# Reviewing antibody mutations against a YCII-related protein

A proline set in an exposed helix marks this site on a YCII-related domain-containing protein from Pleosporomycetidae. Hydrophobic and charged side chains surround it, and a loop bearing more prolines lies alongside.

Target sequence: MASTSAAPLQEWLVIVPDHSGVLHKRLAARPKHLEGLKADRDDMWLWGGAMLEEPIKEGDTNPPKMAGSACLIGAKTREEVVEKLKNDVYVKEGVWNLDEVKIIPFKSALRKAL

Starting antibody Fv: VH: QVQLQESGPGLVKPSETLSLTCTVSGFSGSFYYDHWVRQAPGKGLEWLGVIIHDIGRFYNTPFTSRLTISVDTSKNQFSLKLSSVTAADTAVYYCARGDSFDPEHWGQGTLVTVSS VL: EIVLTQSPDFQSVTPKEKVTITCRASQSIELGLHWYQQKPDQSPKLLIKHTTELLSGIPSRFSGSGSGTDFTLTINSLEAEDAATYYCQQLDDLPLTFGQGTKLEIK

Co-folded model of the target and the binder:
Amino acid sequence: MASTSAAPLQEWLVIVPDHSGVLHKRLAARPKHLEGLKADRDDMWLWGGAMLEEPIKEGDTNPPKMAGSACLIGAKTREEVVEKLKNDVYVKEGVWNLDEVKIIPFKSALRKAL
Amino acid sequence: QVQLQESGPGLVKPSETLSLTCTVSGFSGSFYYDHWVRQAPGKGLEWLGVIIHDIGRFYNTPFTSRLTISVDTSKNQFSLKLSSVTAADTAVYYCARGDSFDPEHWGQGTLVTVSS
Amino acid sequence: EIVLTQSPDFQSVTPKEKVTITCRASQSIELGLHWYQQKPDQSPKLLIKHTTELLSGIPSRFSGSGSGTDFTLTINSLEAEDAATYYCQQLDDLPLTFGQGTKLEIK
């Protein structure tokens, strides 16, 4: 009787910078953040990763200088994406700067692991 | 039933390298924050550093030139090397693991004595 | 580096009394404070994480509170088995640091 019809998903490219000086907070919250992503629909987080201030240097064992996140989200609307981002532990813990977020409808052409 | 166990020589000569291994069993987490902490006889706890698997290492400032923390995932082990030791490095050394910076699971500790 | 100063360094206590141990941080703590118990010849045991979260298996007579720079571990109705050294620990910034410890002994 009450069934949810499948609506087409749209791809959304998301670029969200971190606040300045929060790498330690990002690393502290990272496990909760990733567990939250694992709990979501299989078709929501299509890919994602940390944006870096600079390329990783050969032989450097220090944590990379992470400065934000970039990801591709499957969602019906932009508003669904905004709501998902707002509820992420990275916002609660002061990591993501949502005032500077970019959310762009996207059409994938290529995906390949390095 | 997470278990951590330190192993390595209990006696190290001055100027040599202290080397310890922590073997972990029963841990089911997806994220690995592996710490070394030490305690000199009669003194408090001193955090040495952490290795965050697939991310990198942080060392406490006094140890940045002497300390190496490494991991062997195939053996469920992580290790400590502290070079150029002196009597001041005599301590009980603990390994610890958590699925975040919280070091929830601790080894029993192993005393390392630096002496001629 | 965040310095944690515990008070008192040592306290002789009577069973069934309420015991309070404080930890003062050199700067404000946002991510919370951990409390450990260490008995002689044993490794530290995490009692409370993130200021107030009591770990499973820890007796309910232990509680934590505080915010900003001032934090407290409370033992309501002390038991003889609670004689130990207690340490606070912060995770707000690297390096991670511990307080100097508070030793509780039974009178």

None of these antibodies was made or assayed, so all structures and binding outcomes are predictions. Antibody residues are marked HC (heavy chain) or LC (light chain) and numbered sequentially along each chain; unmarked residues belong to the target. Each mutant was built on, and compared with, the best design so far, called the baseline.

## 1. HC S100L

HC Ser100, in CDR-H3, only grazed Pro31. The leucine mutant was predicted to associate less readily than the baseline. No reliable bound arrangement emerged, possibly because leucine needed more room than the helix allowed.

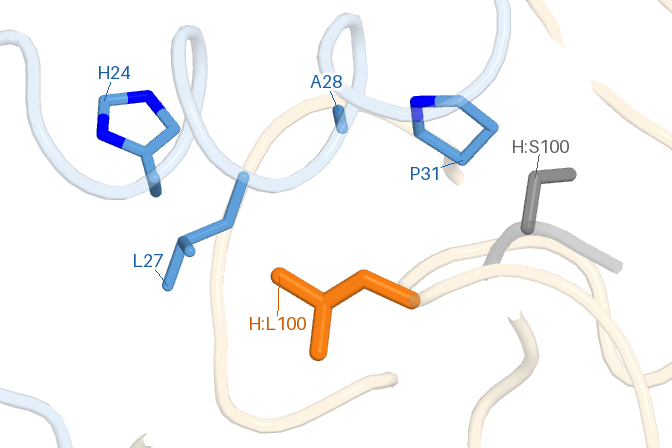
HC S100L is overlaid on the earlier design's pose, with the old side chain gray, the new one orange, and target His24, Leu27, Ala28 and Pro31 blue. Each close-up shows one of several predicted models, with close polar atoms joined by dashes; the text counts only contacts that most of the models share.

## 2. HC I55V

HC Ile55, in CDR-H2, rested against Arg30, Pro63 and Met66, bridging helix and loop. The valine mutant was modelled as a weaker binder than the baseline. Its placement was uncertain, but trimming a carbon may have removed packing that the starting interface could not spare.

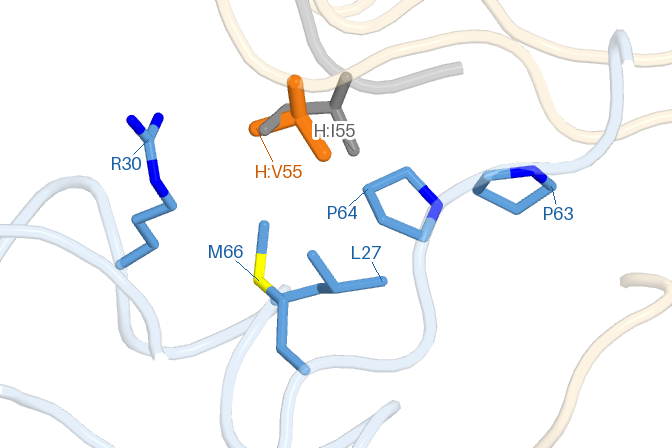
HC I55V is shown with target Arg30, Pro63 and Met66.

## 3. HC D99F and LC G32Y

HC Asp99, in CDR-H3, scarcely reached Pro31, and LC Gly32, in CDR-L1, had no consistent contact. Under these mutations, the computed interface became far stronger, and both entered the baseline.

HC Phe99 lay against Pro31, Lys32 and Glu35, while LC Tyr32 hydrogen-bonded to Glu93. Elsewhere, HC Phe31 reached Lys38, HC Tyr33 settled against Leu27, and HC Asp54 formed a salt bridge with Arg30. Replacing a carboxylate near Glu35 with a ring plausibly traded repulsion for packing, and tyrosine offered reach that glycine lacked. Their separate shares were not resolved.

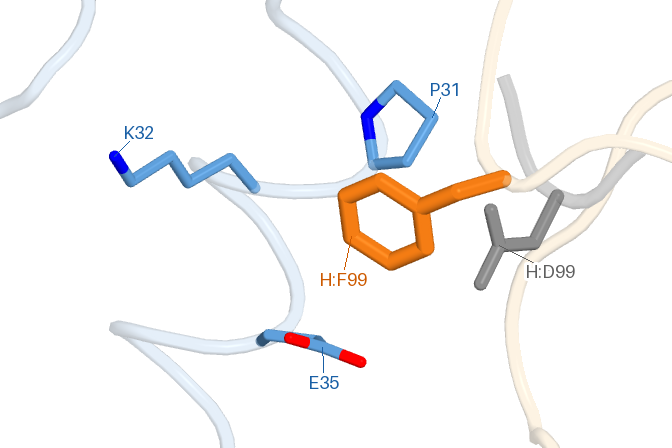
HC D99F is shown with target Pro31, Lys32 and Glu35.

## 4. HC I55E and HC F99D

HC Ile55 touched Arg30, Pro63 and Met66, and HC Phe99 covered Pro31, Lys32 and Glu35. Making both acidic hurt predicted binding badly. The complex could not be modelled with confidence. Carboxylates are costly to strip of water and probably suited these packing sites poorly, though neither mutation could be blamed alone.

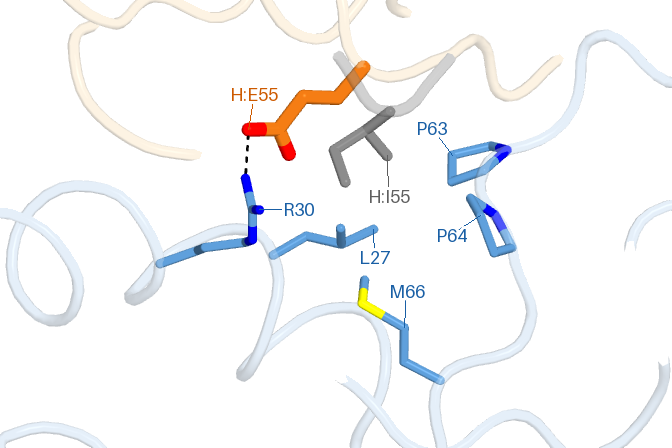
HC I55E appears beside target Arg30, Pro63 and Met66.

## 5. LC D93K

LC Asp93, in CDR-L3, leaned on His24. The computed verdict on reversing its charge was reduced binding. Lysine still touched His24, but the neighbouring LC Asp92 lost its backbone hydrogen bond to that histidine. A positive charge near His24 and Lys25 may have nudged the loop out of position.

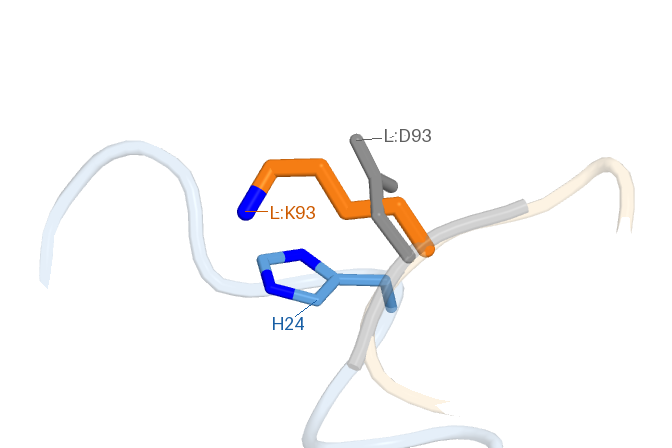
LC D93K is shown with target His24.

## 6. HC D54G and LC E30G

HC Asp54, in CDR-H2, formed a salt bridge with Arg30, as LC Glu30, in CDR-L1, did with Lys25. The two glycines seemed to leave predicted affinity about where it was, and the baseline stood. Both bridges disappeared, suggesting that they contributed little, as is common when water competes for the charges.

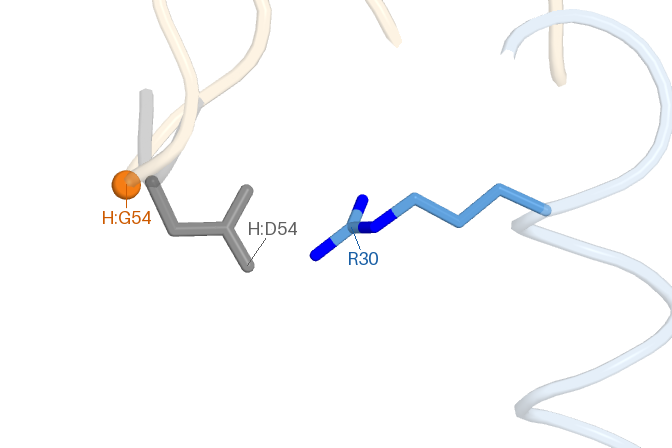
HC D54G appears beside target Arg30.

## 7. LC L91F and LC D92G

In CDR-L3, LC Leu91 made no lasting contact, and LC Asp92 hydrogen-bonded to His24 through its backbone. This mutant was predicted to associate more readily and became the baseline.

LC Phe91 met Ala28, and LC Gly92 kept the backbone bond, which required no side chain. LC Tyr32 gained contact with Lys25, while HC Ile55 lost Met66. Alanine's small methyl group plausibly left room for a ring to approach the helix, although glycine's flexibility may also have mattered.

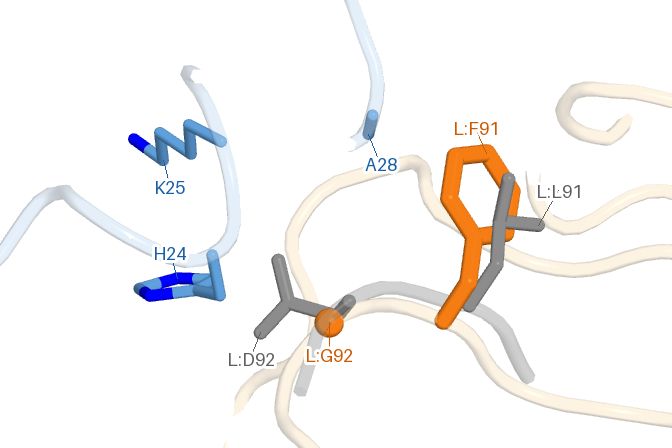
LC L91F and LC D92G are shown with target His24, Lys25 and Ala28.

## 8. HC Y33W

HC Tyr33, in CDR-H1, hydrogen-bonded to the Leu27 backbone and nestled against Leu27 and Pro31. The tryptophan mutant was modelled as a far weaker binder than the baseline.

Tryptophan retained only the Leu27 packing. HC Phe99 lost Lys32 and Glu35, and HC Ser100 lost Pro31, although HC Phe58 picked up Pro63. The larger ring, lacking tyrosine's hydroxyl, probably both missed the backbone and displaced CDR-H3.

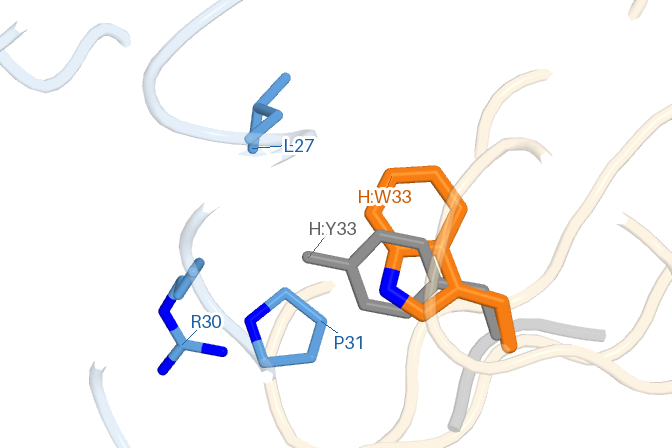
HC Y33W appears with target Leu27, Arg30 and Pro31.

## 9. HC F31L and HC S100A

HC Phe31, in CDR-H1, spanned Pro31, Leu34, Glu35 and Lys38. HC Ser100 by now sat against Pro31 and hydrogen-bonded to the Ala28 backbone. With both mutated, the predicted interface became weaker.

Leucine kept every partner except Lys38. Alanine touched Ala28 and Pro31 without the hydrogen bond, and the bridge from HC Asp54 to Arg30 also went. Shorter reach, the missing hydroxyl or both could account for the decline.

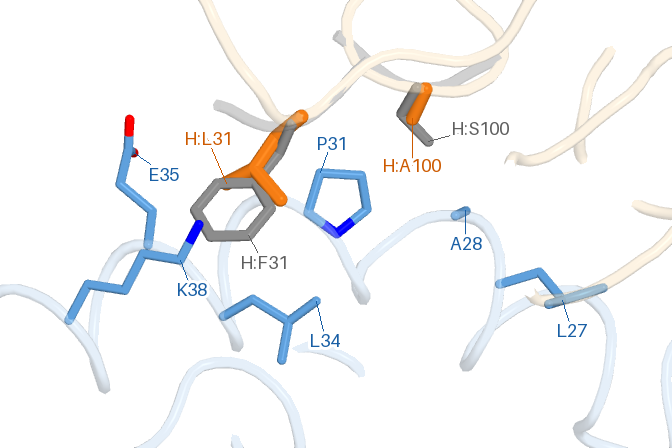
HC F31L and HC S100A are shown with target Ala28, Pro31, Leu34, Glu35 and Lys38.

## 10. HC D54E and HC I55V

HC Asp54 paired with Arg30, and HC Ile55 touched Arg30 and Pro63. These conservative mutations made little difference to predicted binding and were not kept.

Glutamate found no stable partner, again suggesting a dispensable salt bridge. Valine contacted Arg30, Pro63 and Met66. Since it had been unfavourable in mutant 2, its effect apparently depended on context, perhaps the added contacts elsewhere or the adjacent glutamate.

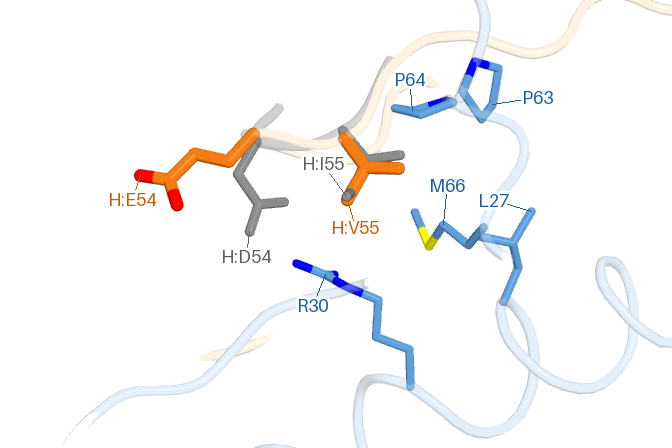
HC D54E and HC I55V appear with target Arg30, Pro63 and Met66.

## 11. HC F31N and HC F99L

HC Phe31 and HC Phe99 shared Pro31 and Glu35, the former also reaching Leu34 and Lys38, the latter Lys32. The modelled verdict on replacing both rings was reduced binding.

Asparagine merely brushed Leu34 and Lys38, and leucine hardly reached Pro31, though HC Ile55 regained Met66. Broad aromatic faces probably covered this stretch of helix better than the smaller pair could.

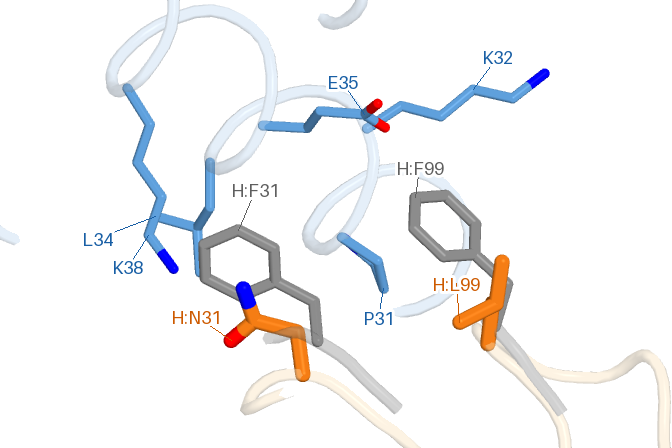
HC F31N and HC F99L are shown with target Pro31, Lys32, Leu34, Glu35 and Lys38.

## 12. HC S30N and LC Y32H

HC Ser30, in CDR-H1, hydrogen-bonded to Lys38, while LC Tyr32 touched Lys25 and hydrogen-bonded to Glu93. The mutations appeared to leave computed affinity roughly unchanged, so the baseline remained.

Asparagine only skimmed Lys38, and histidine kept the Glu93 bond but not the Lys25 contact. LC Leu94 gained His24 as LC Phe91 lost Ala28. The preserved bond and new packing may have cushioned the losses.

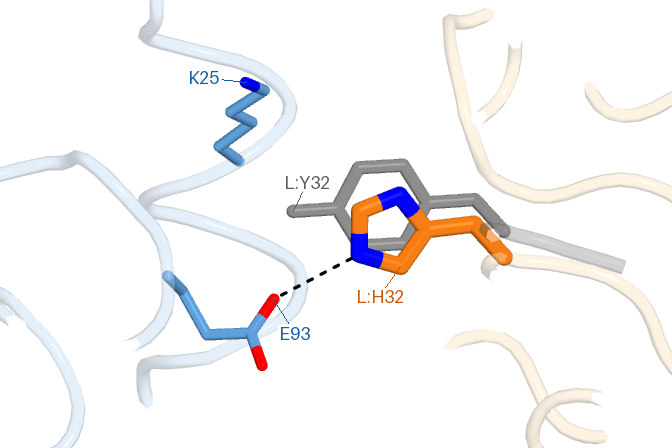
LC Y32H appears with target Lys25 and Glu93.

## 13. HC I55V and HC G56N

HC Ile55 rested on Arg30 and Pro63, and HC Gly56 lightly touched Thr61, Asn62 and Pro63. The mutant was predicted to associate far less readily than the baseline.

No trustworthy complex was obtained. Because valine had been tolerated on this baseline in mutant 10, suspicion fell on asparagine, which might have crowded the target loop or strained a turn suited to glycine. It was never tried alone.

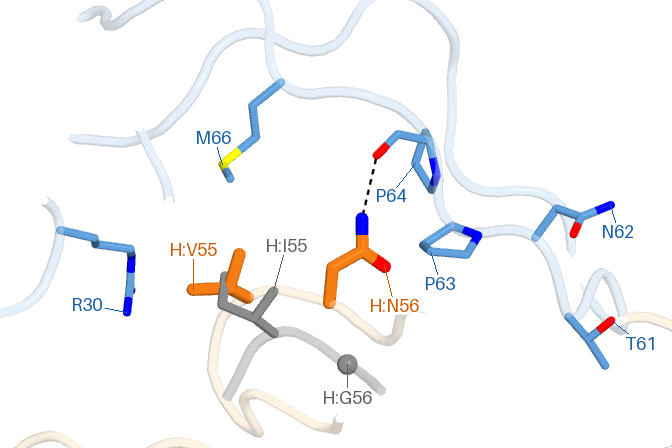
HC I55V and HC G56N are shown with target Arg30, Thr61, Asn62 and Pro63.

## 14. HC F58I

HC Phe58, in CDR-H2, had touched Leu27 and Pro63 in the starting design but had no persistent contact in the baseline. The isoleucine mutant was modelled as a stronger binder and was carried forward.

Isoleucine fitted against Pro63, HC Ile55 recovered Met66, and LC Leu94 met His24, while HC Asp54 lost its salt bridge. The compact, branched side chain probably let CDR-H2 sit better against the target loop.

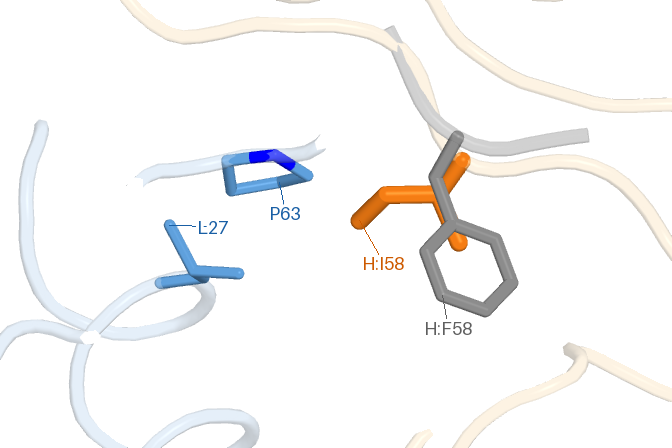
HC F58I appears with target Leu27 and Pro63.

## 15. HC Y33N

HC Tyr33 still held the Leu27 backbone by a hydrogen bond and lay against Leu27 and Pro31. Under this mutation, the predicted interface became far weaker.

Asparagine made no sustained contact, and HC Ser100 lost Pro31, although HC Ile52 gained Leu27. Together with the tryptophan result, this suggested that the position needed tyrosine's particular combination of ring size and hydroxyl reach.

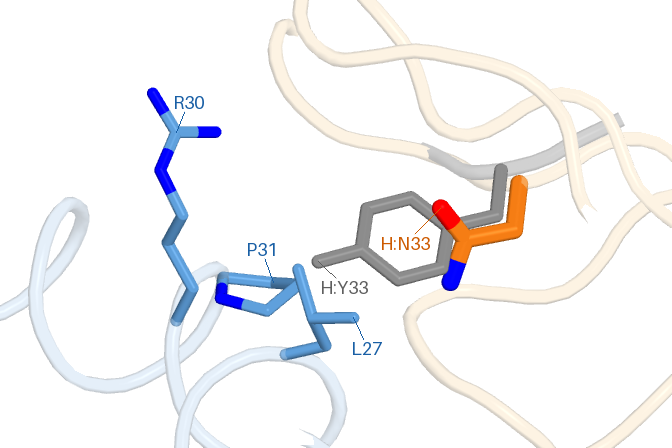
HC Y33N is shown with target Leu27, Arg30 and Pro31.

## 16. HC S100F and LC L94N

HC Ser100 hydrogen-bonded to the Ala28 backbone and touched Pro31, while LC Leu94, in CDR-L3, lay against His24. This pair of mutations severely hurt predicted binding.

The antibody could not be placed reliably. Phenylalanine may have overfilled a tight space, as suspected for leucine in mutant 1, but losing the hydrophobic side chain beside His24 could also have contributed.

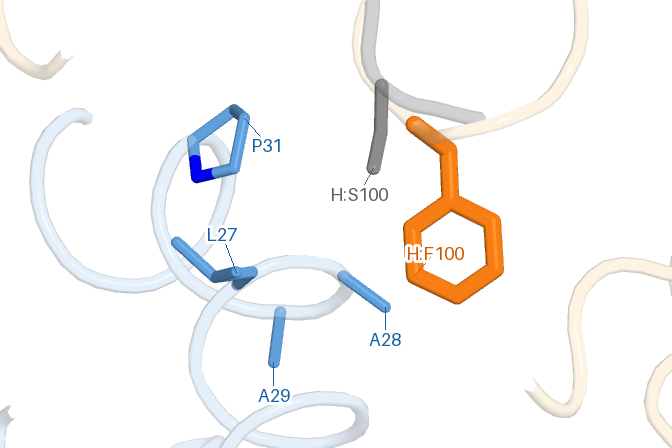
HC S100F appears with target Leu27, Ala28, Ala29 and Pro31.

## What the target wants from a binder

Mutant 14 was the best design overall, with a confidently modelled interface and far better predicted binding than the start. It carried HC F58I, HC D99F, LC G32Y, LC L91F and LC D92G.

Final sequence: VH: QVQLQESGPGLVKPSETLSLTCTVSGFSGSFYYDHWVRQAPGKGLEWLGVIIHDIGRIYNTPFTSRLTISVDTSKNQFSLKLSSVTAADTAVYYCARGFSFDPEHWGQGTLVTVSS VL: EIVLTQSPDFQSVTPKEKVTITCRASQSIELYLHWYQQKPDQSPKLLIKHTTELLSGIPSRFSGSGSGTDFTLTINSLEAEDAATYYCQQFGDLPLTFGQGTKLEIK

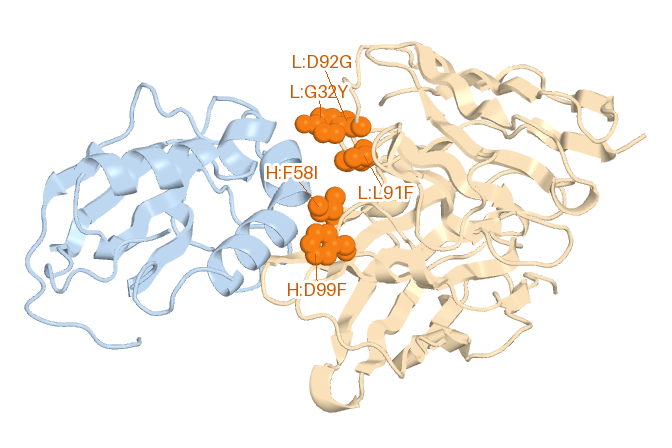
The whole final complex is shown with the target pale blue, the antibody pale orange, and side chains that differ from the start as orange spheres.

The predictions favoured aromatic cover for the helix around Pro31. The clearest case was HC Tyr33, whose ring packed there while it hydrogen-bonded to the Leu27 backbone. Evidence from paired mutations supported HC Phe31 and HC Phe99 around Pro31 and Glu35, LC Phe91 over Ala28, and a hydrogen-bonding ring, tyrosine or histidine, at LC position 32 facing Glu93.

Against the Pro63 loop, they favoured branched hydrophobic side chains, namely HC Ile55 and HC Ile58, with valine only sometimes tolerated at the former. Close approaches seemed to need small residues, HC Gly56 beside the loop and HC Ser100 beside the helix. The bond from the backbone of LC position 92 to His24 looked worth preserving, whereas the salt bridges to Arg30 and Lys25 appeared expendable.

The predictions argued against replacing HC Tyr33, adding bulk at HC positions 56 or 100, shrinking the rings at HC positions 31 and 99 together, making HC positions 55 and 99 acidic, and placing lysine at LC position 93.